How two helices cover a greasy groove with a charged rim

Some protein surfaces ask for two kinds of chemistry at once. The site here, on the DUF3227 domain-containing protein from a Nitrososphaeria archaeon, is built mostly from helices. Leu30, Leu31, Leu39, Phe69, Leu70, Ile77 and Ile80 offer grease, while Arg45, Lys46, Lys72, Arg79 and Lys84 bring positive charge, with Glu87 as an acidic neighbor. Small residues such as Gly32, Gly35 and Ala38 leave little side chain between a binder and the target's backbone. A binder has to bury the grease, live with the charge and fit closely where the surface is small.

The target sequence: MIEDKPRTGKGERELVIHIKEIFRSTLKDLLGPSGLNALEHYLSRKLQDNMYEVFVSSPSTFYAVLRSFLGKGADAILRIAATKLIEDGKIIGLSAGEFVELMKRNDEESYRRFVNSFRRG

The binder is a 64-residue minibinder, two helices joined by an acidic loop. Its starting sequence: MEEEKEKRKKELRKEFKEAIEGFEKLIERVEEDDDDDDDEKQRKALEEQEDHLKRYLERELRRQ

A model of the two together, with the target as the first chain:
Amino acid sequence: MIEDKPRTGKGERELVIHIKEIFRSTLKDLLGPSGLNALEHYLSRKLQDNMYEVFVSSPSTFYAVLRSFLGKGADAILRIAATKLIEDGKIIGLSAGEFVELMKRNDEESYRRFVNSFRRG
Amino acid sequence: MEEEKEKRKKELRKEFKEAIEGFEKLIERVEEDDDDDDDEKQRKALEEQEDHLKRYLERELRRQ
Repeated sequence: MIEDKPRTGKGERELVIHIKEIFRSTLKDLLGPSGLNALEHYLSRKLQDNMYEVFVSSPSTFYAVLRSFLGKGADAILRIAATKLIEDGKIIGLSAGEFVELMKRNDEESYRRFVNSFRRG
Repeated sequence: MEEEKEKRKKELRKEFKEAIEGFEKLIERVEEDDDDDDDEKQRKALEEQEDHLKRYLERELRRQ
């Protein structure tokens, strides 16, 4: 049988990979490759996990750790990144400020809205 | 220049300044770490982030 039905788990995994890729690409454009590598080093050590995995699975945890390193600069970087993603059509239905505010909240509704803001490629 | 465009530029400059100051704090925290060899390489990389952010800001201001 050659007919292929999409599966919820596969579709979600592909979305997660997409979100990680576009977020990393956006940060690379913003920070440069060696600067991004340094940030990845310190964030992943503190998170004890891949930073992009945490960004997608627990944006509130990602934000808290980024905030501990950068202070208000965390909010600034995330708004700048979100603005770029919105301009590129990768995030829809939110302003950059709304996107960052959703990241801060630790509830299911905010998380669902965060993930659903990303347009599949 | 329109009043709205100048407001957006002022806010953009403020936001990039906050980002740069955040990375300056991270550099200070890295310099306090015990590992001097890795610290120097990572410190230089973080300083390159500041330069990249400044160039990014300049491009964004030209687009306004």

Every structure and every change in binding described here was computed, not measured, and whether any of these designs really binds is unknown. Each round tests its substitutions on the parent sequence, meaning the best design so far.

How is the thermodynamic favorability of binding affected by Leu26Ala/Val30Ile? It is predicted to be essentially unaffected, so the parent sequence stays. Both residues are on the binder's first helix. Leu26 packs against the target's Phe69 and Leu70, and alanine keeps only Phe69. Val30 rests on Tyr42, and isoleucine reaches Phe69 as well. The extra contact at 30 may offset the one lost at 26, though the pair can't show that.

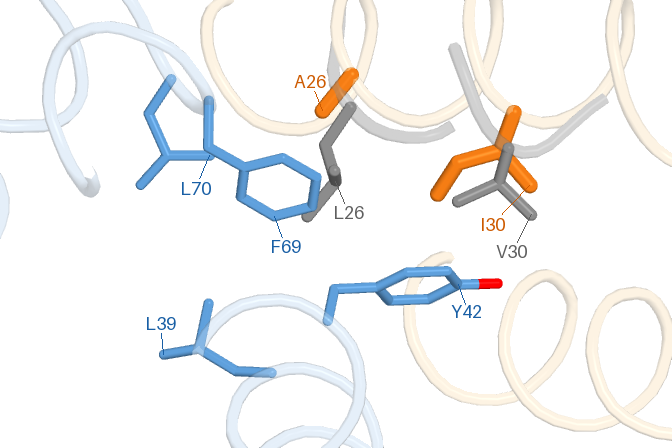
Leu26Ala/Val30Ile beside target residues Leu39, Tyr42, Phe69 and Leu70, with the old side chains in gray, the new ones in orange and the target in blue. The close-ups each come from a single predicted structure, whose polar contacts are dashed; the text follows the consensus of the predictions, so the two can differ.

Quick sanity check on Arg29Asn/Arg63Lys: gain, loss, or wash? A wash, by prediction, and the parent sequence stands. Arg29 packs on Phe69 and hydrogen-bonds through its side chain to the backbone of Ser68, but it also sits near Lys46, a like charge. Asparagine only grazes Ser68 and Phe69. On the second helix, Arg63 forms a salt bridge with the target's Glu87, which lysine doesn't hold. These polar contacts probably add little here.

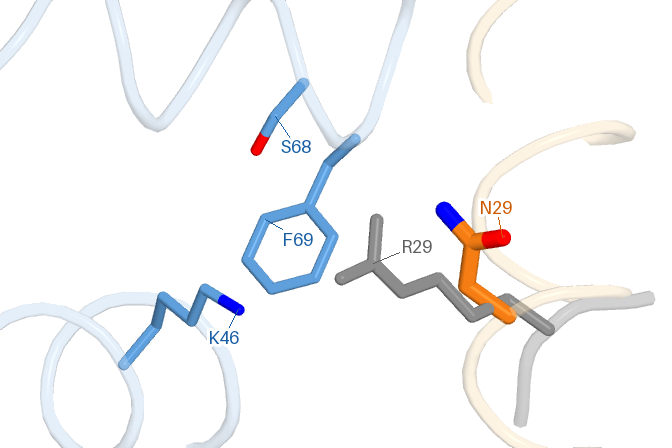
Arg29Asn near target residues Lys46, Ser68 and Phe69.

Classify the effect of Glu15Asp/Glu18Asp on binding to the target as increased, decreased, or unchanged. Unchanged, according to the model, so nothing is carried forward. Glu15, on the first helix, packs on Ala76, Arg79 and Ile80 and forms a salt bridge with Arg79. Aspartate keeps the bridge and loses only the packing on Arg79. Glu18 skims Lys72, Gly73, Ala76 and Arg79, while the shorter acid settles on Lys72. The negative charge survives at both positions, which likely explains the small effect.

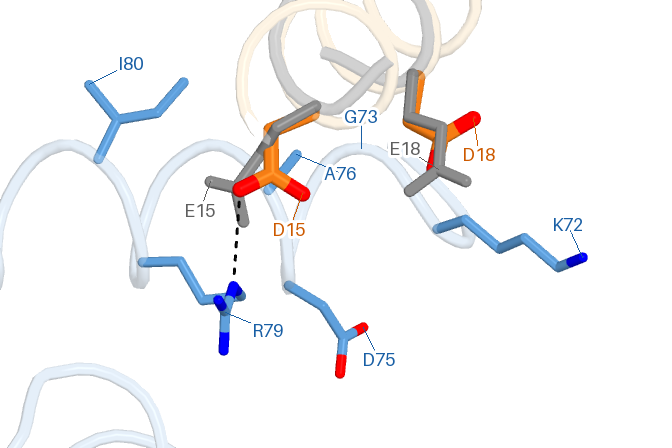
Glu15Asp/Glu18Asp near target residues Lys72, Gly73, Asp75, Ala76, Arg79 and Ile80.

If it isn't too much trouble, could you let me know whether Gln49Thr is likely to hurt the interaction with the target? No, it should actually help: predicted binding is better, and Thr49 joins the parent sequence. Gln49, on the second helix, packs on Leu31 and Gly35. Threonine stays on Leu31 and adds a side-chain hydrogen bond to that residue's backbone. Nearby, Phe23 gains Gly35 but gives up Leu39 and Leu70. A smaller side chain may simply suit this close approach better.

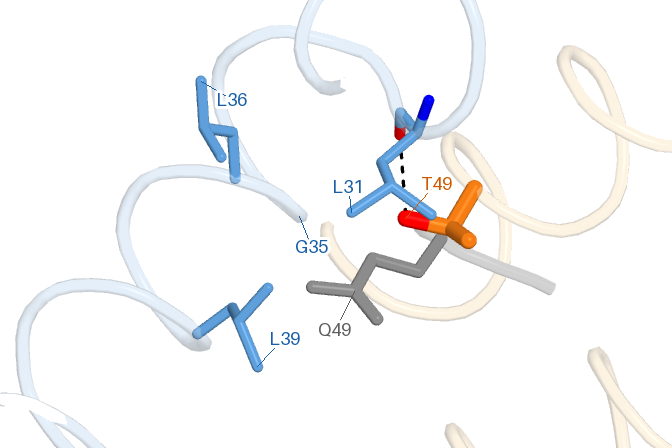
Gln49Thr near target residues Leu31, Gly35, Leu36 and Leu39.

I'm planning to introduce Phe16Asn/Glu60Arg. What happens to binding? It is expected to get worse, and the parent sequence is kept. Phe16, on the first helix, packs on Ile80, and asparagine has no steady contact. On the second helix, Glu60 sits near the like-charged Glu87. Arginine packs on Ile80 instead. Losing an aromatic ring from a greasy patch is a plausible cause, but the two changes were never separated.

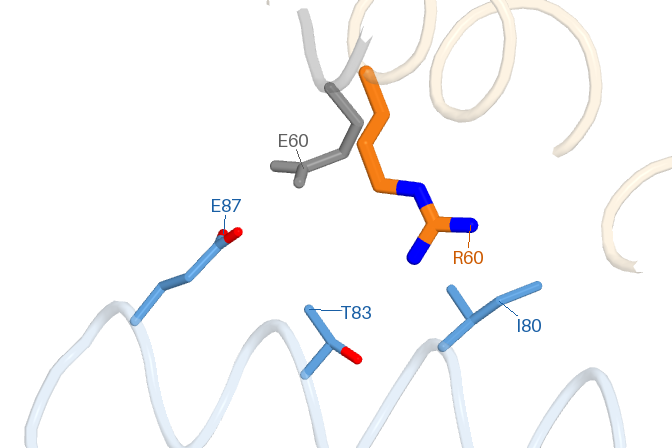
Glu60Arg near target residues Ile80, Thr83 and Glu87.

How is the thermodynamic favorability of binding affected by Arg29Asn, this time alone and with Thr49 in place? The prediction again shows no real change, and arginine stays. In this parent sequence Arg29 packs on Phe69, and asparagine barely reaches it. Elsewhere, the binder's Glu48 picks up a hydrogen bond to Ser34. Arginine's long side chain seems dispensable at this spot.

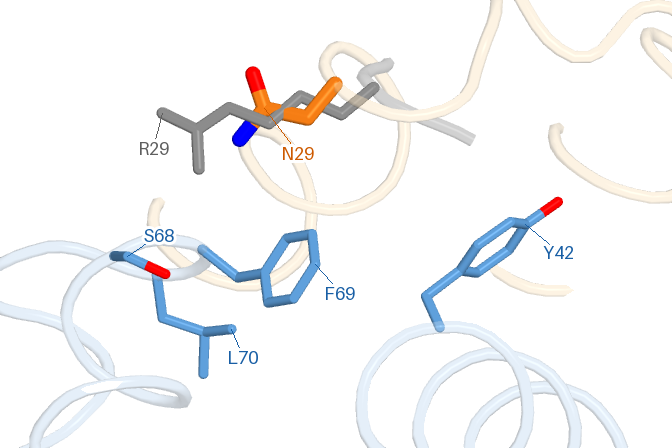
Arg29Asn near target residues Tyr42, Ser68, Phe69 and Leu70.

Quick sanity check on Arg59His: gain, loss, or wash? A wash, as modeled, with no update to the parent sequence. Position 59 is on the second helix, and neither arginine nor histidine makes a steady contact with the target. With no contact to lose or gain, a flat result is what one would expect.

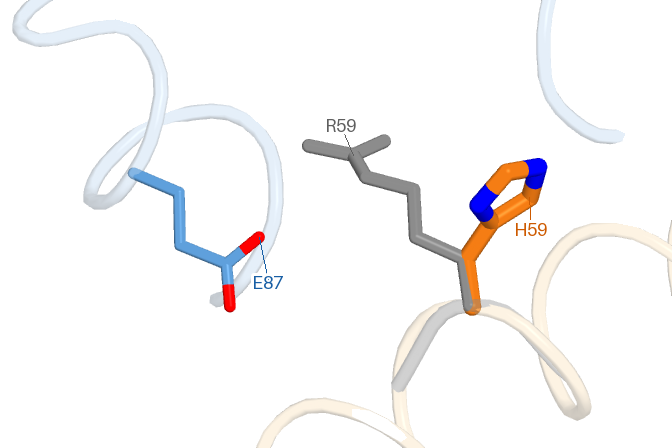
Arg59His, with Glu87 the target residue drawn.

Classify the effect of Asp38Glu/Ala45Gly on binding to the target as increased, decreased, or unchanged. Increased, the prediction says, and both substitutions enter the parent sequence. Both positions are on the second helix. Asp38 has no steady contact, and glutamate just brushes His41. Ala45 packs on Ser34, whereas glycine only skims Ser34, Gly35 and Ala38. Meanwhile Phe23 regains Leu70 and Ile77 while letting go of Gly35. Removing a methyl group may ease a tight spot, but the pair doesn't show which change matters.

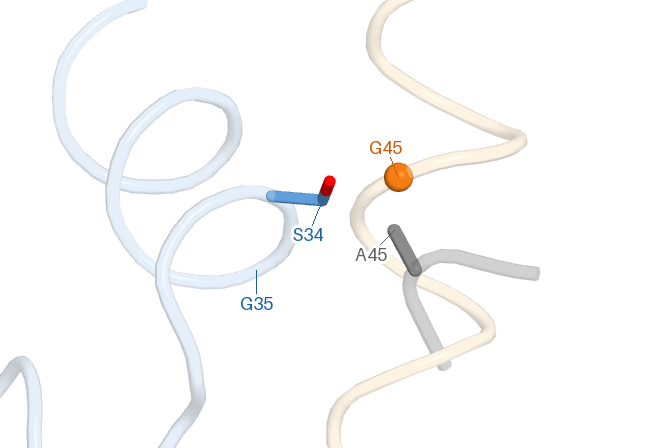
Ala45Gly near target residues Ser34 and Gly35.

If it isn't too much trouble, could you let me know whether Glu18Thr/Gln42Leu is likely to hurt the interaction with the target? No, predicted binding stays about the same, and the parent sequence holds. Glu18 grazes Lys72, Gly73 and Ala76, while threonine packs on Lys72 and Ala76. On the second helix, Gln42 packs on Ala38, His41 and Tyr42, and its side chain hydrogen-bonds to the backbone of Ala38. Leucine keeps Ala38 and His41 but drops that bond, and Asp39 loses its hydrogen bonds to His41 and Tyr42. Retained packing may make up for the lost polar contacts.

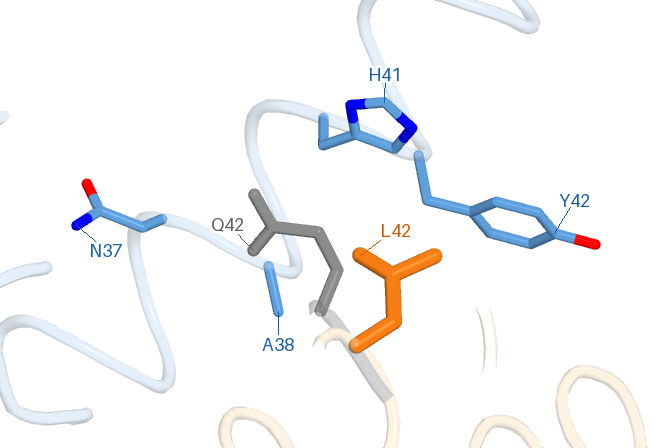
Gln42Leu near target residues Asn37, Ala38, His41 and Tyr42.

I'm planning to introduce Leu26Pro. What happens to binding? It should weaken, by prediction, so leucine remains. Leu26 covers Phe69 and Leu70, and proline touches nothing steadily. Arg29, a turn further along the first helix, also loses its contacts with Ser68 and Phe69. Proline disrupts helices, so the damage probably spreads beyond one side chain.

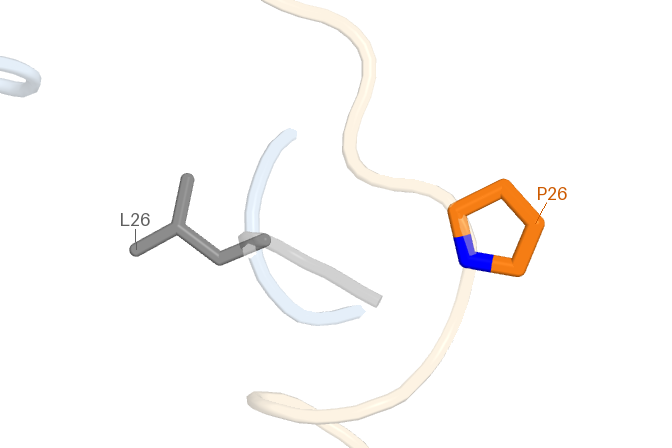
Leu26Pro, with the old binder laid onto the new pose and no target residue close enough to be drawn.

How is the thermodynamic favorability of binding affected by Glu15Leu/Leu26Ala? Hardly at all, in the model, and the parent sequence is unchanged. Leu15 still packs on Ala76, Arg79 and Ile80 but can't form the salt bridge with Arg79. Ala26 keeps Phe69 and loses Leu70, while the binder's Leu46 moves onto Phe69. At position 15, packing may be able to stand in for charge.

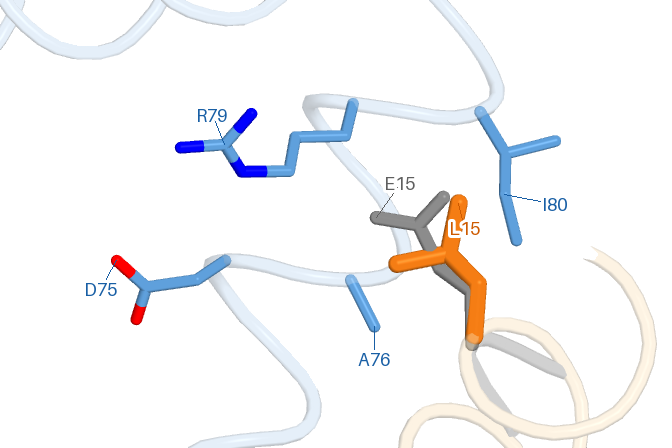
Glu15Leu near target residues Asp75, Ala76, Arg79 and Ile80.

Quick sanity check on Gly22Leu/Lys25Ala: gain, loss, or wash? A loss, and a large one as predicted, so both are dropped. Gly22 skims Phe69, Leu70 and Gly73 from the first helix, and Lys25 skims Phe69 and Gly71. With both replaced, the model can no longer place the binder with confidence, so no new contacts can be trusted. Leucine's bulk where only glycine fits is one possible reason, though Lys25Ala is never tested alone.

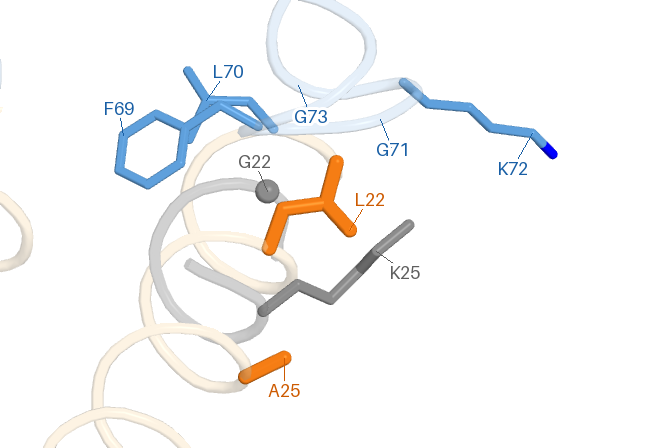
Gly22Leu/Lys25Ala near target residues Phe69, Leu70, Gly71, Lys72 and Gly73.

Classify the effect of Glu18Thr on binding to the target as increased, decreased, or unchanged. Unchanged, by computation, and glutamate stays. Threonine trades glancing contact with Lys72, Gly73 and Ala76 for packing on Lys72 and Ala76. The firmer contact brings no predicted benefit, and the contacts don't say why.

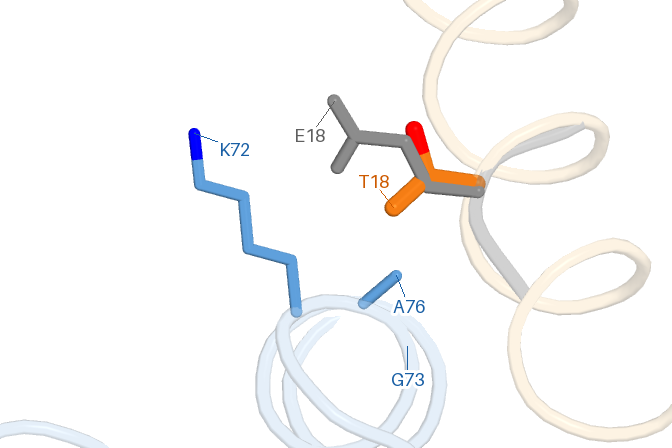
Glu18Thr near target residues Lys72, Gly73 and Ala76.

If it isn't too much trouble, could you let me know whether Thr49Ala is likely to hurt the interaction with the target? No, the predicted interaction stays about the same, and the parent sequence keeps threonine. Both side chains pack on Leu31 and Gly35. Asp39 loses its hydrogen bonds to His41 and Tyr42, while Leu53 gains Ile77. Threonine's hydroxyl appears unnecessary, which suggests that small size is what counts here.

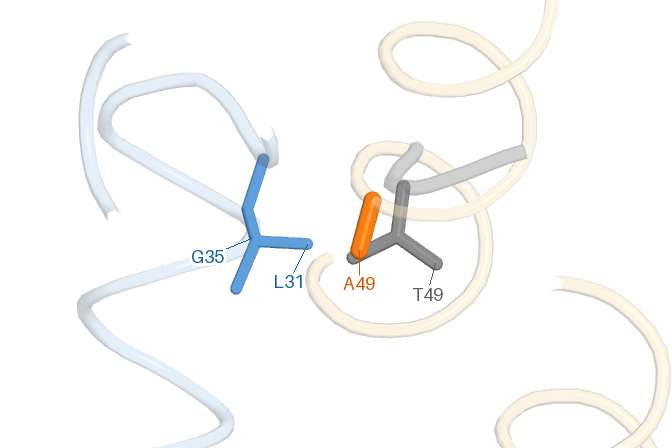
Thr49Ala near target residues Leu31 and Gly35.

I'm planning to introduce Phe23Trp. What happens to binding? It is predicted to stay put, so phenylalanine remains. Phe23 sits on the first helix among Leu31, Leu39, Leu70 and Ile77. Tryptophan keeps all four and adds Gly35, while Thr49 lets go of Gly35 and Leu53 of Leu31. A large aromatic seems to suit this greasy pocket in either form.

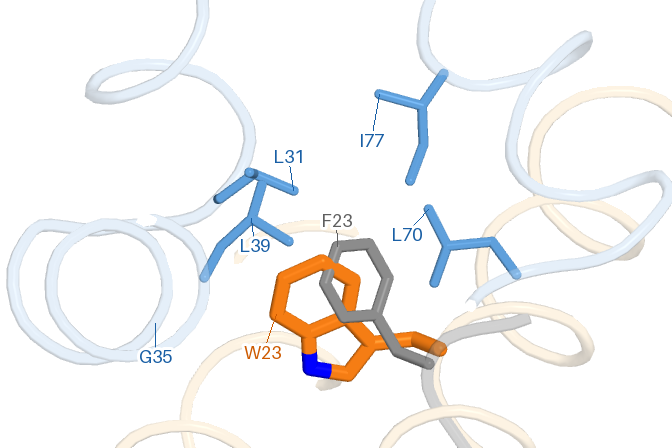
Phe23Trp near target residues Leu31, Gly35, Leu39, Leu70 and Ile77.

How is the thermodynamic favorability of binding affected by Phe23Tyr/His52Asn? It goes down in the prediction, and neither is kept. Tyrosine holds Leu31, Leu70 and Ile77 but loses Leu39. On the second helix, His52 packs on Leu31 and Gly32, and asparagine does the same while adding a side-chain hydrogen bond to the backbone of Leu31. Tyrosine's polar hydroxyl may sit poorly among leucines, but the pairing leaves that open.

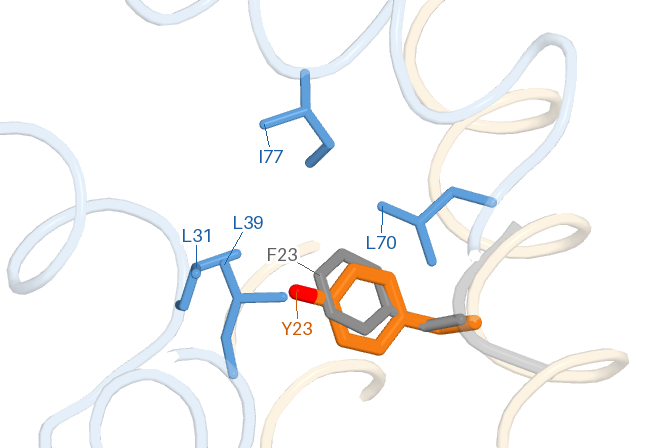
Phe23Tyr near target residues Leu31, Leu39, Leu70 and Ile77.

Quick sanity check on Glu18Thr/Glu48Asp: gain, loss, or wash? Another wash, as computed, with the parent sequence retained. Thr18 again packs on Lys72 and Ala76. Glu48, on the second helix, hydrogen-bonds to Ser34, and the shorter aspartate packs on it instead. Ala19 and Phe23 both lose Ile77, while Tyr56 gains Lys84. The hydrogen bond to Ser34 is probably worth little.

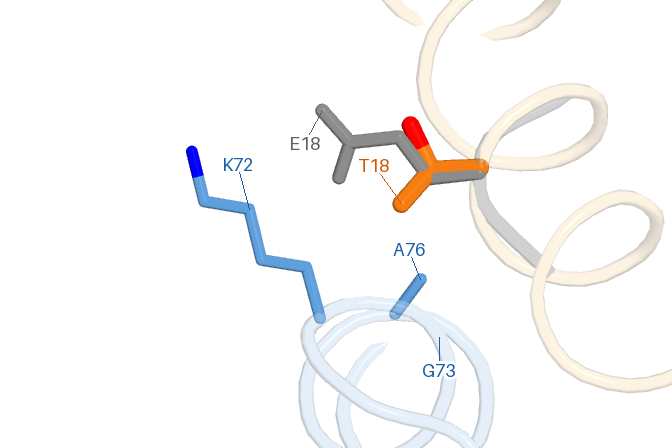
Glu18Thr near target residues Lys72, Gly73 and Ala76.

Classify the effect of Val30Ala/Arg63Ala on binding to the target as increased, decreased, or unchanged. Unchanged, the model suggests, so the parent sequence carries on. Alanine at 30 still packs on Tyr42, and alanine at 63 gives up the salt bridge with Glu87. Neither the extra bulk nor that bridge seems to contribute much.

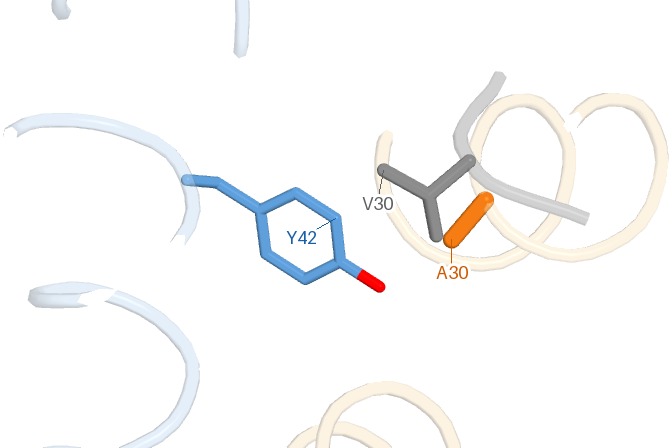
Val30Ala near target residue Tyr42.

If it isn't too much trouble, could you let me know whether Leu26Lys/Gly45Gln is likely to hurt the interaction with the target? Yes, predicted binding is far worse, and both are rejected. Lys26 packs on Tyr42 and Phe69 but leaves Leu70, and Arg29 loses its contacts with Ser68 and Phe69. Gln45 packs on Ser34 and Ala38, where glycine only skimmed. A charge placed against grease is a likely problem, yet added bulk at 45 could matter as much.

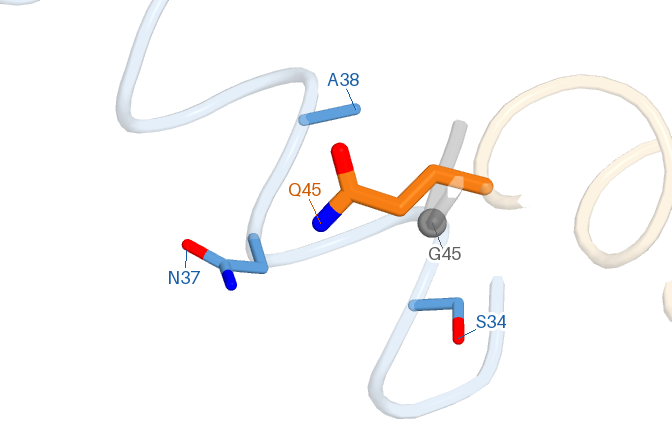
Gly45Gln near target residues Ser34, Asn37 and Ala38.

The best design overall is therefore the starting sequence with Gln49Thr/Asp38Glu/Ala45Gly, and it is predicted to bind far better than the start. Its sequence: MEEEKEKRKKELRKEFKEAIEGFEKLIERVEEDDDDDEDEKQRKGLEETEDHLKRYLERELRRQ

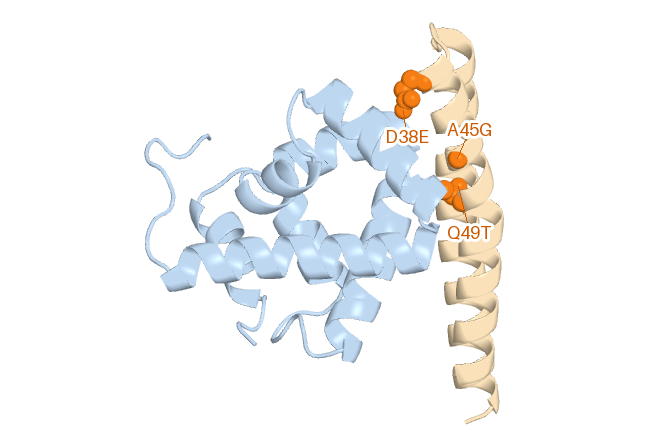
The whole final complex, with the target in pale blue, the binder in pale orange and the side chains that differ from the start as orange spheres.

What does this target want from a binder? The predictions favor a greasy core on the first helix. Position 23 wants a large aromatic: phenylalanine and tryptophan score alike, while tyrosine appears only in a losing pair. Position 16 probably wants its phenylalanine, though the asparagine tested there had company. Position 26 should stay helix-friendly and uncharged. Alanine is tolerated there in two pairs, proline hurts on its own, and lysine belongs to a pair that fares far worse.

Where the second helix nears Leu31, Ser34 and Gly35, small side chains look best. Threonine beats glutamine at 49, and alanine matches threonine. Glycine at 45 comes with a gain and glutamine with a large loss, each time alongside another change. On the first helix, leaving Gly22 and Lys25 alone is the cautious choice.

The edges are forgiving. Positions 15, 18, 29, 30, 42, 48 and 63 all accept changes with little predicted effect, even when a salt bridge or hydrogen bond disappears. The predictions favor protecting the greasy core and the close fit before polishing the charged rim.